Mutating a minibinder against MraZ

The starting design is a 73-residue minibinder that lays two helices against its target, the transcriptional regulator MraZ from Bacillota.

Target sequence: MALLLGQYVHNMDPKNRLFIPSSLRDELGQKFVLCTPPNGEKCLFGYAVADWQELAEKVNGQPTGRDLTLRQRFTYLNVDTVTHDSQGRITIKNSFCEYAGLEREVFILGAGRRMEIWDLAAWNRMLEAAKANNEFPAYDFPF

Starting design: SPILEMIRAMFEEQREELLELYRQEYQRRRQEGLDRGASEEELAAIHDEVKSAYIPAAMSLDIQEQRALAANQ

A model of the two together, with the target as the first chain:
Amino acid sequence: MALLLGQYVHNMDPKNRLFIPSSLRDELGQKFVLCTPPNGEKCLFGYAVADWQELAEKVNGQPTGRDLTLRQRFTYLNVDTVTHDSQGRITIKNSFCEYAGLEREVFILGAGRRMEIWDLAAWNRMLEAAKANNEFPAYDFPF
Amino acid sequence: SPILEMIRAMFEEQREELLELYRQEYQRRRQEGLDRGASEEELAAIHDEVKSAYIPAAMSLDIQEQRALAANQ
């Protein structure tokens, strides 16, 4: 299972290529899955292929009525398989860049089992809004 | 609502897993530091660095939960 940790900022080039930090590349593998989030958040999720497969099996293995229908929709998200080039970059297709509003500066976030790709300005706006409204608790790391 | 409770349970599981993955990374880096004779200051810096990466990931997960709940009201 991939261990995707850390936070990074990189720029997309004019051909929609994005450098993926080596620590994340090593865990994701040469080929991995990009998808849009099931709940409409304006970012992209990245999964190692094995972790994507496990997630799909876990969702489909829980027999619930309406909840099963929602899990099936989650499994059939807009998905692309991407490959790193020799310089460690992936090409993000136009529809994904438009969905996530990716312009130039990109925030790459290791969220444990997945990577998240955010437009940096959009990420910063969310941080500013949360701080202004005291909407999030103090996050503890009690180790 | 059963759908909202399912959403909360799914995100609670993801929060627990996220924290555990970052705990494992902290323990690994701390042990490597101890093996190299790291100072107390270096060990504290390792903790701070891991925590600083964990916080954005935890915030992102909470944002995603809030959107999921709103979409299913």

Helix 1 lies against the target's N-terminal residues and its Gly110 to Arg113 loop. Helix 2 crosses target strand residues Leu109 and Glu116 and reaches the helix bearing Trp123. Both binder helices meet the target's aromatic C-terminal tail, especially Phe141.

All structures here are predictions, and effects on binding are read from their computed interface scores, not measured. Each mutant is made from, and compared with, the best design so far, called the template.

1. What does Y22Q do to a tyrosine that touches target Leu5 and Phe141 and hydrogen-bonds to the backbone of Gly6 and Gly110? Computed binding holds about level, and the template stays. Glutamine keeps only the Phe141 contact, but binder Tyr54 now reaches target Leu5, which may help offset the loss.

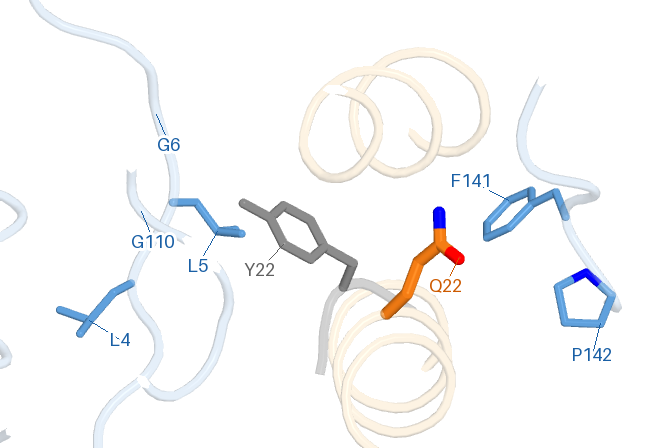
Y22Q, with the old side chain gray, the new one orange, and target residues including Leu5, Gly6, Gly110 and Phe141 blue. In every panel, a dashed line is a polar contact in that particular model; a bond that most other predictions lack is treated as absent in the text.

2. How does L21F+K51E fare, changing a leucine against target Leu3, Gly112 and Arg113 and a lysine against target Phe141? It scores far below the template and is dropped. The binder cannot be placed reliably, so there are no new contacts to read. Added bulk, reversed charge or both could be responsible.

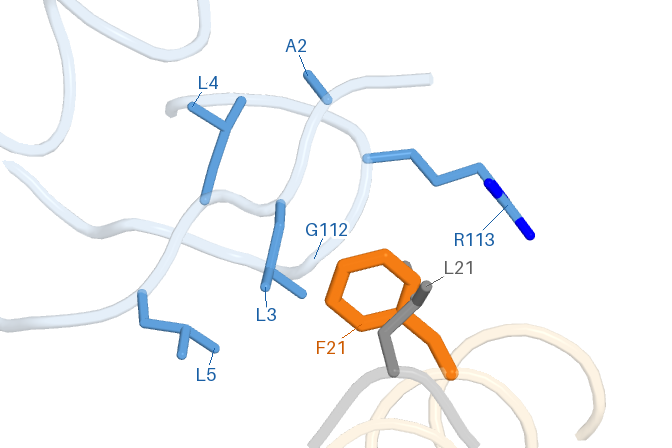
L21F beside target Leu3, Gly112 and Arg113.

3. What follows from Y54N, at a tyrosine resting on target Phe141? Computed binding goes down. Asparagine still touches Phe141, but binder Tyr26 loses its contact with that residue and binder His47 its hydrogen bond to that residue's backbone. The ring at position 54 probably helps organize the cluster holding the target's tail.

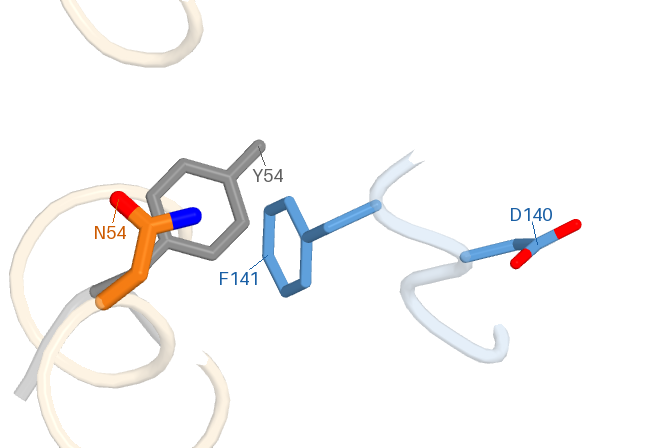
Y54N with target Asp140 and Phe141.

4. What happens with A57K+S60K, where alanine touches target Ala111 and serine lies against target Trp123 while hydrogen-bonding to Glu116? The mutant is far inferior by the score and has no dependable predicted arrangement. Although lysine can pair with glutamate, two long, charged side chains probably overfill this close-fitting patch. Their separate effects are unknown.

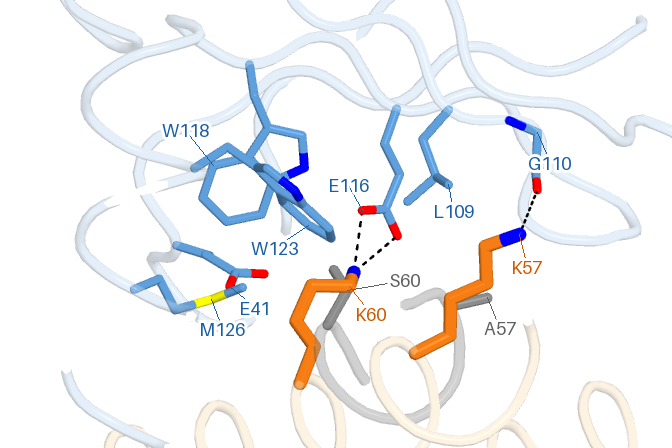
A57K+S60K among target Leu109, Glu116, Trp118 and Trp123.

5. What does A53W make of an alanine lying on target Gly6? Computed binding goes up, and this mutant becomes the template. Tryptophan covers both Gly6 and Gln7 of the target. Glycine leaves its backbone accessible to a flat ring, and the broader contact plausibly outweighs a lost hydrogen bond between the backbone of binder Ser52 and target Gln7.

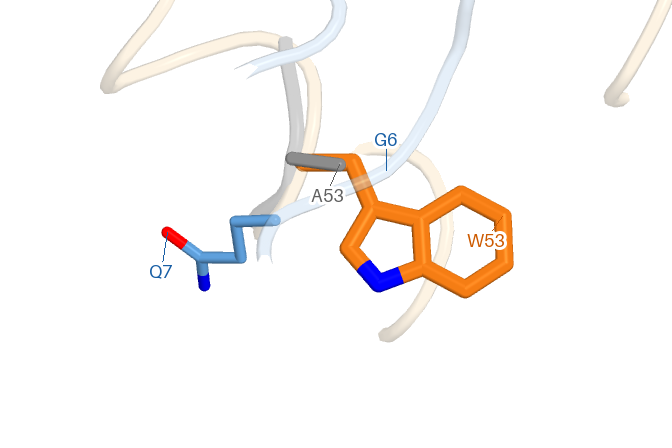
A53W next to target Gly6 and Gln7.

6. How does S60I affect the serine that hydrogen-bonds to target Glu116 and touches Trp123? The mutant scores far below the template, and the prediction settles on no trustworthy complex. Isoleucine is larger and has no hydroxyl to offer the carboxylate. Together with the earlier lysine pair, this suggests a site suited to a small, polar side chain.

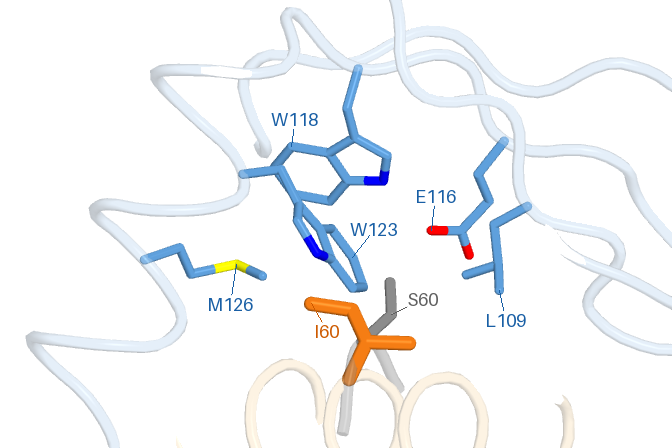
S60I with target Leu109, Glu116, Trp118 and Trp123.

7. What comes of K51P, at the helix 2 lysine lying along target Phe141? Computed binding goes down sharply. Proline still touches Phe141, but binder Leu19 and Tyr26 lose contacts with target Phe143 and Phe141, respectively. Proline lacks the backbone hydrogen that a helix relies on, so it may distort the surface that receives the tail.

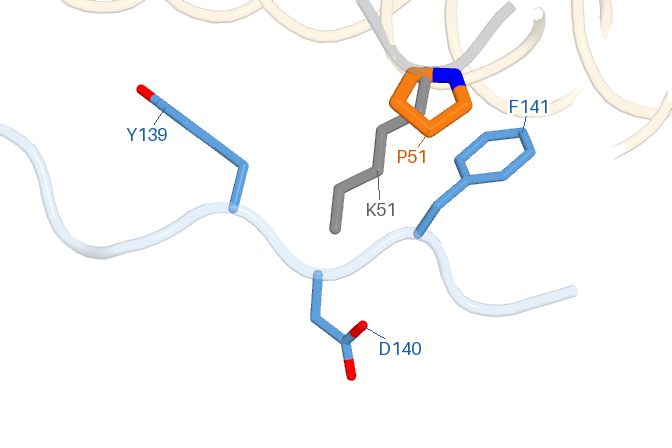
K51P near target Tyr139, Asp140 and Phe141.

8. Where does Q14R+L21F land, replacing a glutamine that in this template hydrogen-bonds to target Arg114, and the leucine against target Leu3, Gly112 and Arg113? It is far inferior by the score. The new arginine finds no lasting partner, and phenylalanine keeps Leu3 and Gly112 but loses Arg113. Repulsion from the target's arginines and a poorly fitting ring are both plausible, and this pair cannot distinguish them.

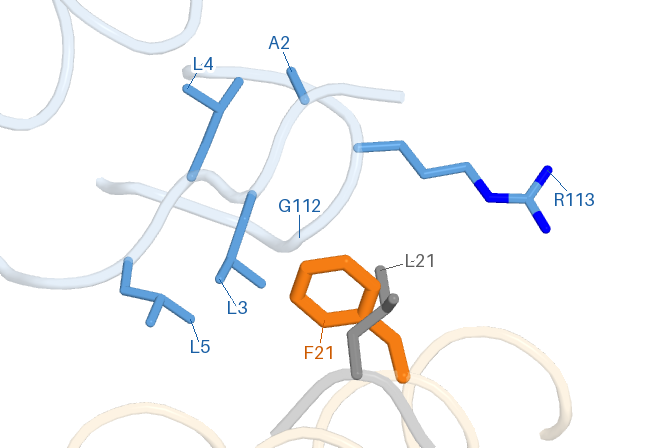
The L21F mutation of this pair, with target Leu3, Gly112 and Arg113.

9. What is the effect of Y26L, at a tyrosine touching target Phe141 and Phe143? The score is essentially unchanged, and the template is kept. Leucine reaches both rings, while other contacts are traded around it. A nonaromatic hydrophobic side chain appears sufficient here.

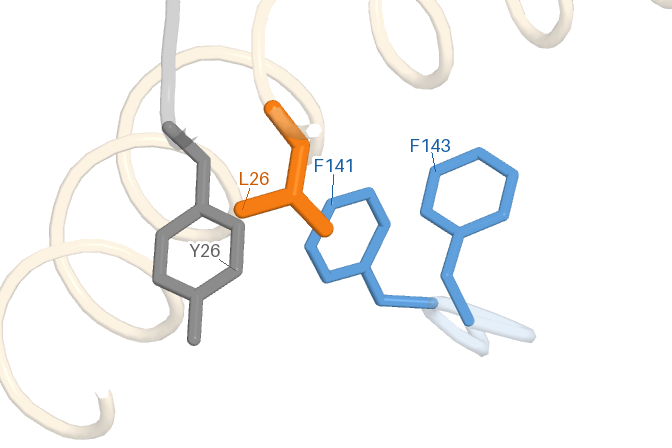
Y26L alongside target Phe141 and Phe143.

10. What about Y26F+Y54L, where both tyrosines touch target Phe141 and the first also touches Phe143? This mutant scores below the template. Binder Phe26 retains only target Phe143, while binder Leu54 meets both target rings. Since position 26 tolerates leucine and Y54N also scores lower, losing the ring at 54 is the likelier cause, though neither mutation is tested alone.

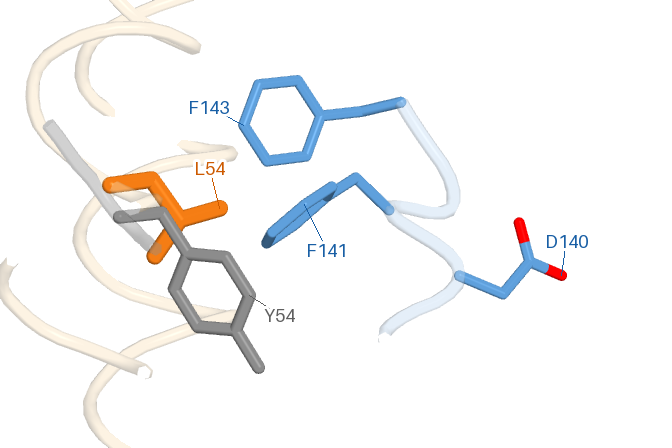
Y54L with target Asp140, Phe141 and Phe143.

11. What does D62F bring, replacing an aspartate that touches target Phe136 and Tyr139 and hydrogen-bonds to the latter? The mutant is superior by the score and becomes the template, with A53W retained. Phenylalanine gives up Tyr139 and lies against target Glu135, Phe136 and Pro137. The phenylalanine and proline in this stretch probably suit a nonpolar ring, and removing a negative charge near Glu135 may also help.

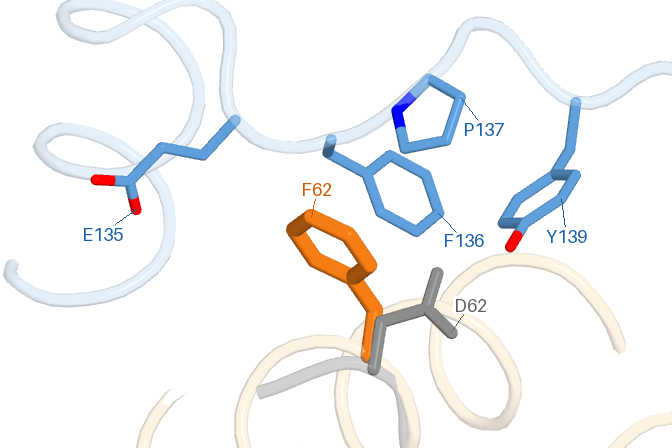
D62F beside target Glu135, Phe136, Pro137 and Tyr139.

12. How does M10E play out, at a methionine with no consistent target contact? Computed binding goes down. Glutamate forms a salt bridge with target Arg71, yet binder Tyr22 loses target Gly112 and binder Tyr26 loses target Phe141. A charge pair at the edge may not repay weaker packing in the middle.

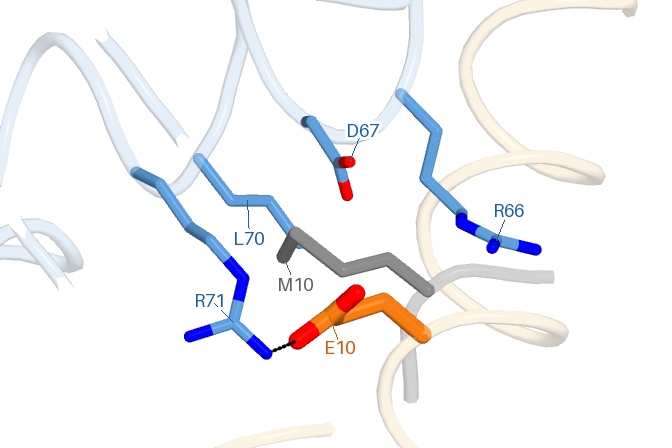
M10E near target Arg66, Asp67, Leu70 and Arg71.

13. What happens when A57G removes the methyl group resting on target Ala111? The mutant scores far below the template. Glycine only grazes target Leu109, and binder Tyr22 parts from target Gly112. The change probably leaves a gap at the interface and makes helix 2 more flexible.

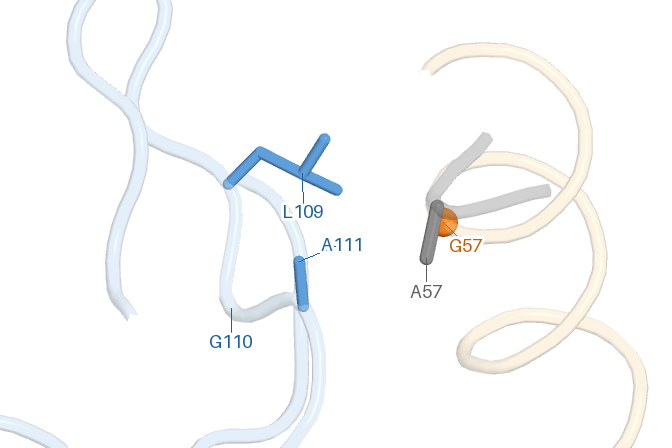
A57G with target Leu109, Gly110 and Ala111.

14. What does K51E do alone, at the lysine touching target Phe141? Computed binding goes down steeply, and no reliable placement of the binder emerges. Repulsion from nearby target Asp140 is a reasonable guess. This mutation could account for the L21F+K51E result, although that does not show L21F to be harmless.

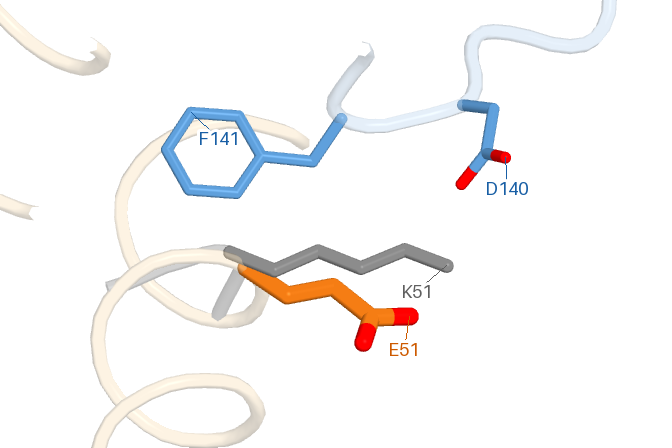
K51E laid onto the template's pose, with target Asp140 and Phe141.

15. How does L19I compare, at a leucine now against target Pro142 and Phe143? It scores on a par with the template and is not carried forward. Isoleucine keeps both contacts, suggesting that the end of the tail accepts either hydrophobic shape.

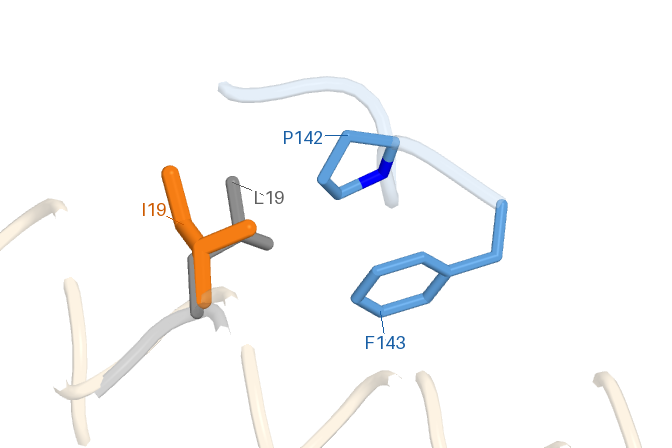
L19I next to target Pro142 and Phe143.

16. What results from R29I, at an arginine that only brushes target Leu5? The mutant is inferior by the score. Isoleucine makes no persistent target contact, and binder Tyr22 and Tyr26 lose their packing with target Gly112 and Phe141, respectively. The arginine's own faint contact does not explain the drop.

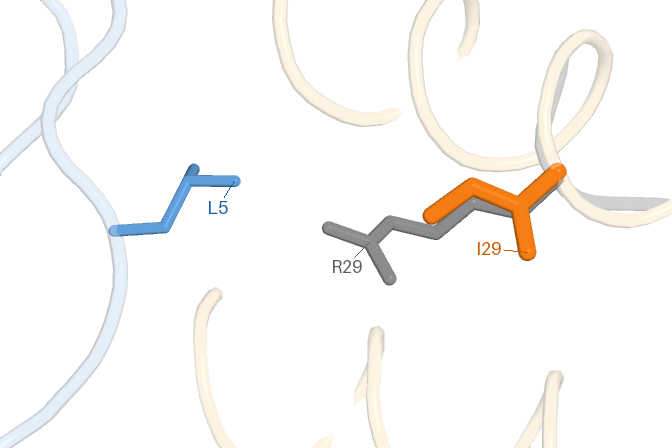
R29I and target Leu5.

17. What does A57L do to the alanine that sits on target Ala111? Computed binding goes down a long way. Leucine touches target Leu109 as well as Ala111, but binder Tyr22 and Glu25 lose target Gly112 and Leu3, respectively. The extra bulk may wedge the surfaces apart. With glycine also scoring poorly, alanine seems to match the available space.

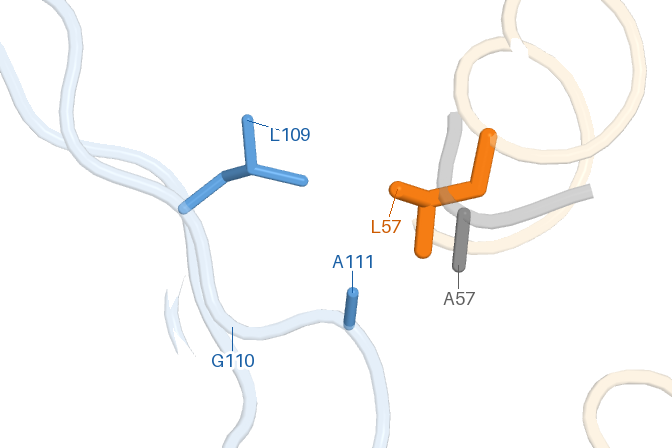
A57L beside target Leu109, Gly110 and Ala111.

18. How does K51R+I63F fare, changing the lysine on target Phe141 and an isoleucine on target Met126? It scores above the template and replaces it. Arginine preserves the positive charge and the Phe141 contact, while phenylalanine spans target Trp123, Met126 and Leu127. Fuller coverage of this hydrophobic helix face is a plausible reason, but neither mutation can be credited separately.

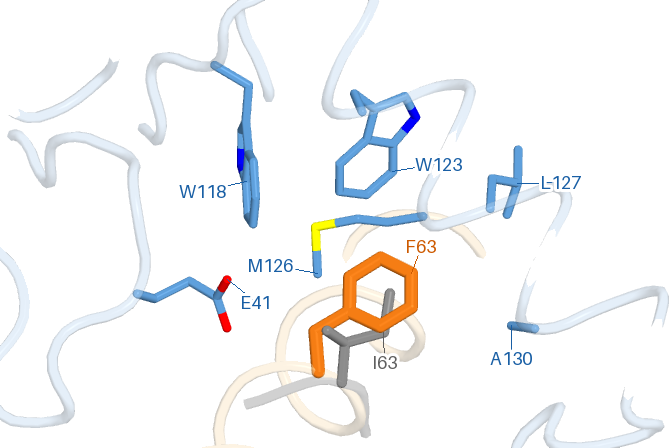
I63F among target Trp118, Trp123, Met126 and Leu127.

The best design overall carries K51R+A53W+D62F+I63F, all on helix 2. It scores far above the starting design, and its interface is predicted with confidence.

Final design: SPILEMIRAMFEEQREELLELYRQEYQRRRQEGLDRGASEEELAAIHDEVRSWYIPAAMSLFFQEQRALAANQ

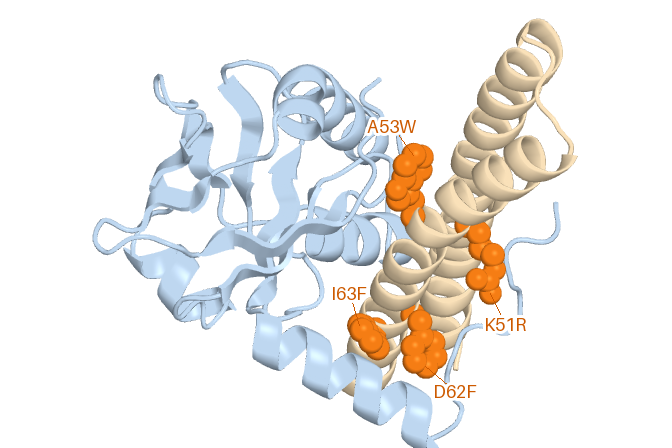
The whole final complex, with the target pale blue, the binder pale orange and the side chains of K51R+A53W+D62F+I63F as orange spheres.

The predictions favor a binder that surrounds the target's Phe141 and Phe143 with packing from positions 19, 22, 26, 47, 50, 51 and 54. They prefer tyrosine at 54 and a positively charged side chain at 51, while tolerating isoleucine at 19, glutamine at 22 or leucine at 26. They also favor aromatic rings where there is surface to cover: tryptophan at 53 over target Gly6, and phenylalanine at 62 against target Glu135 and Pro137. Phenylalanine at 63, on the target's Trp123 helix, is favored in combination with arginine at 51.

Between these rings, the predictions favor small residues: alanine at 57 against target Ala111, and serine at 60 hydrogen-bonded to target Glu116. Binder Gln64 and Arg67 add modelled polar links to the target, though neither is varied. For predicted binding, the changes to avoid are glycine or added bulk at 57, large side chains at 60, glutamate or proline at 51, loss of the ring at 54, glutamate at 10 and isoleucine at 29. Arginine at 14 and phenylalanine at 21 remain suspect, since they appear only in low-scoring pairs.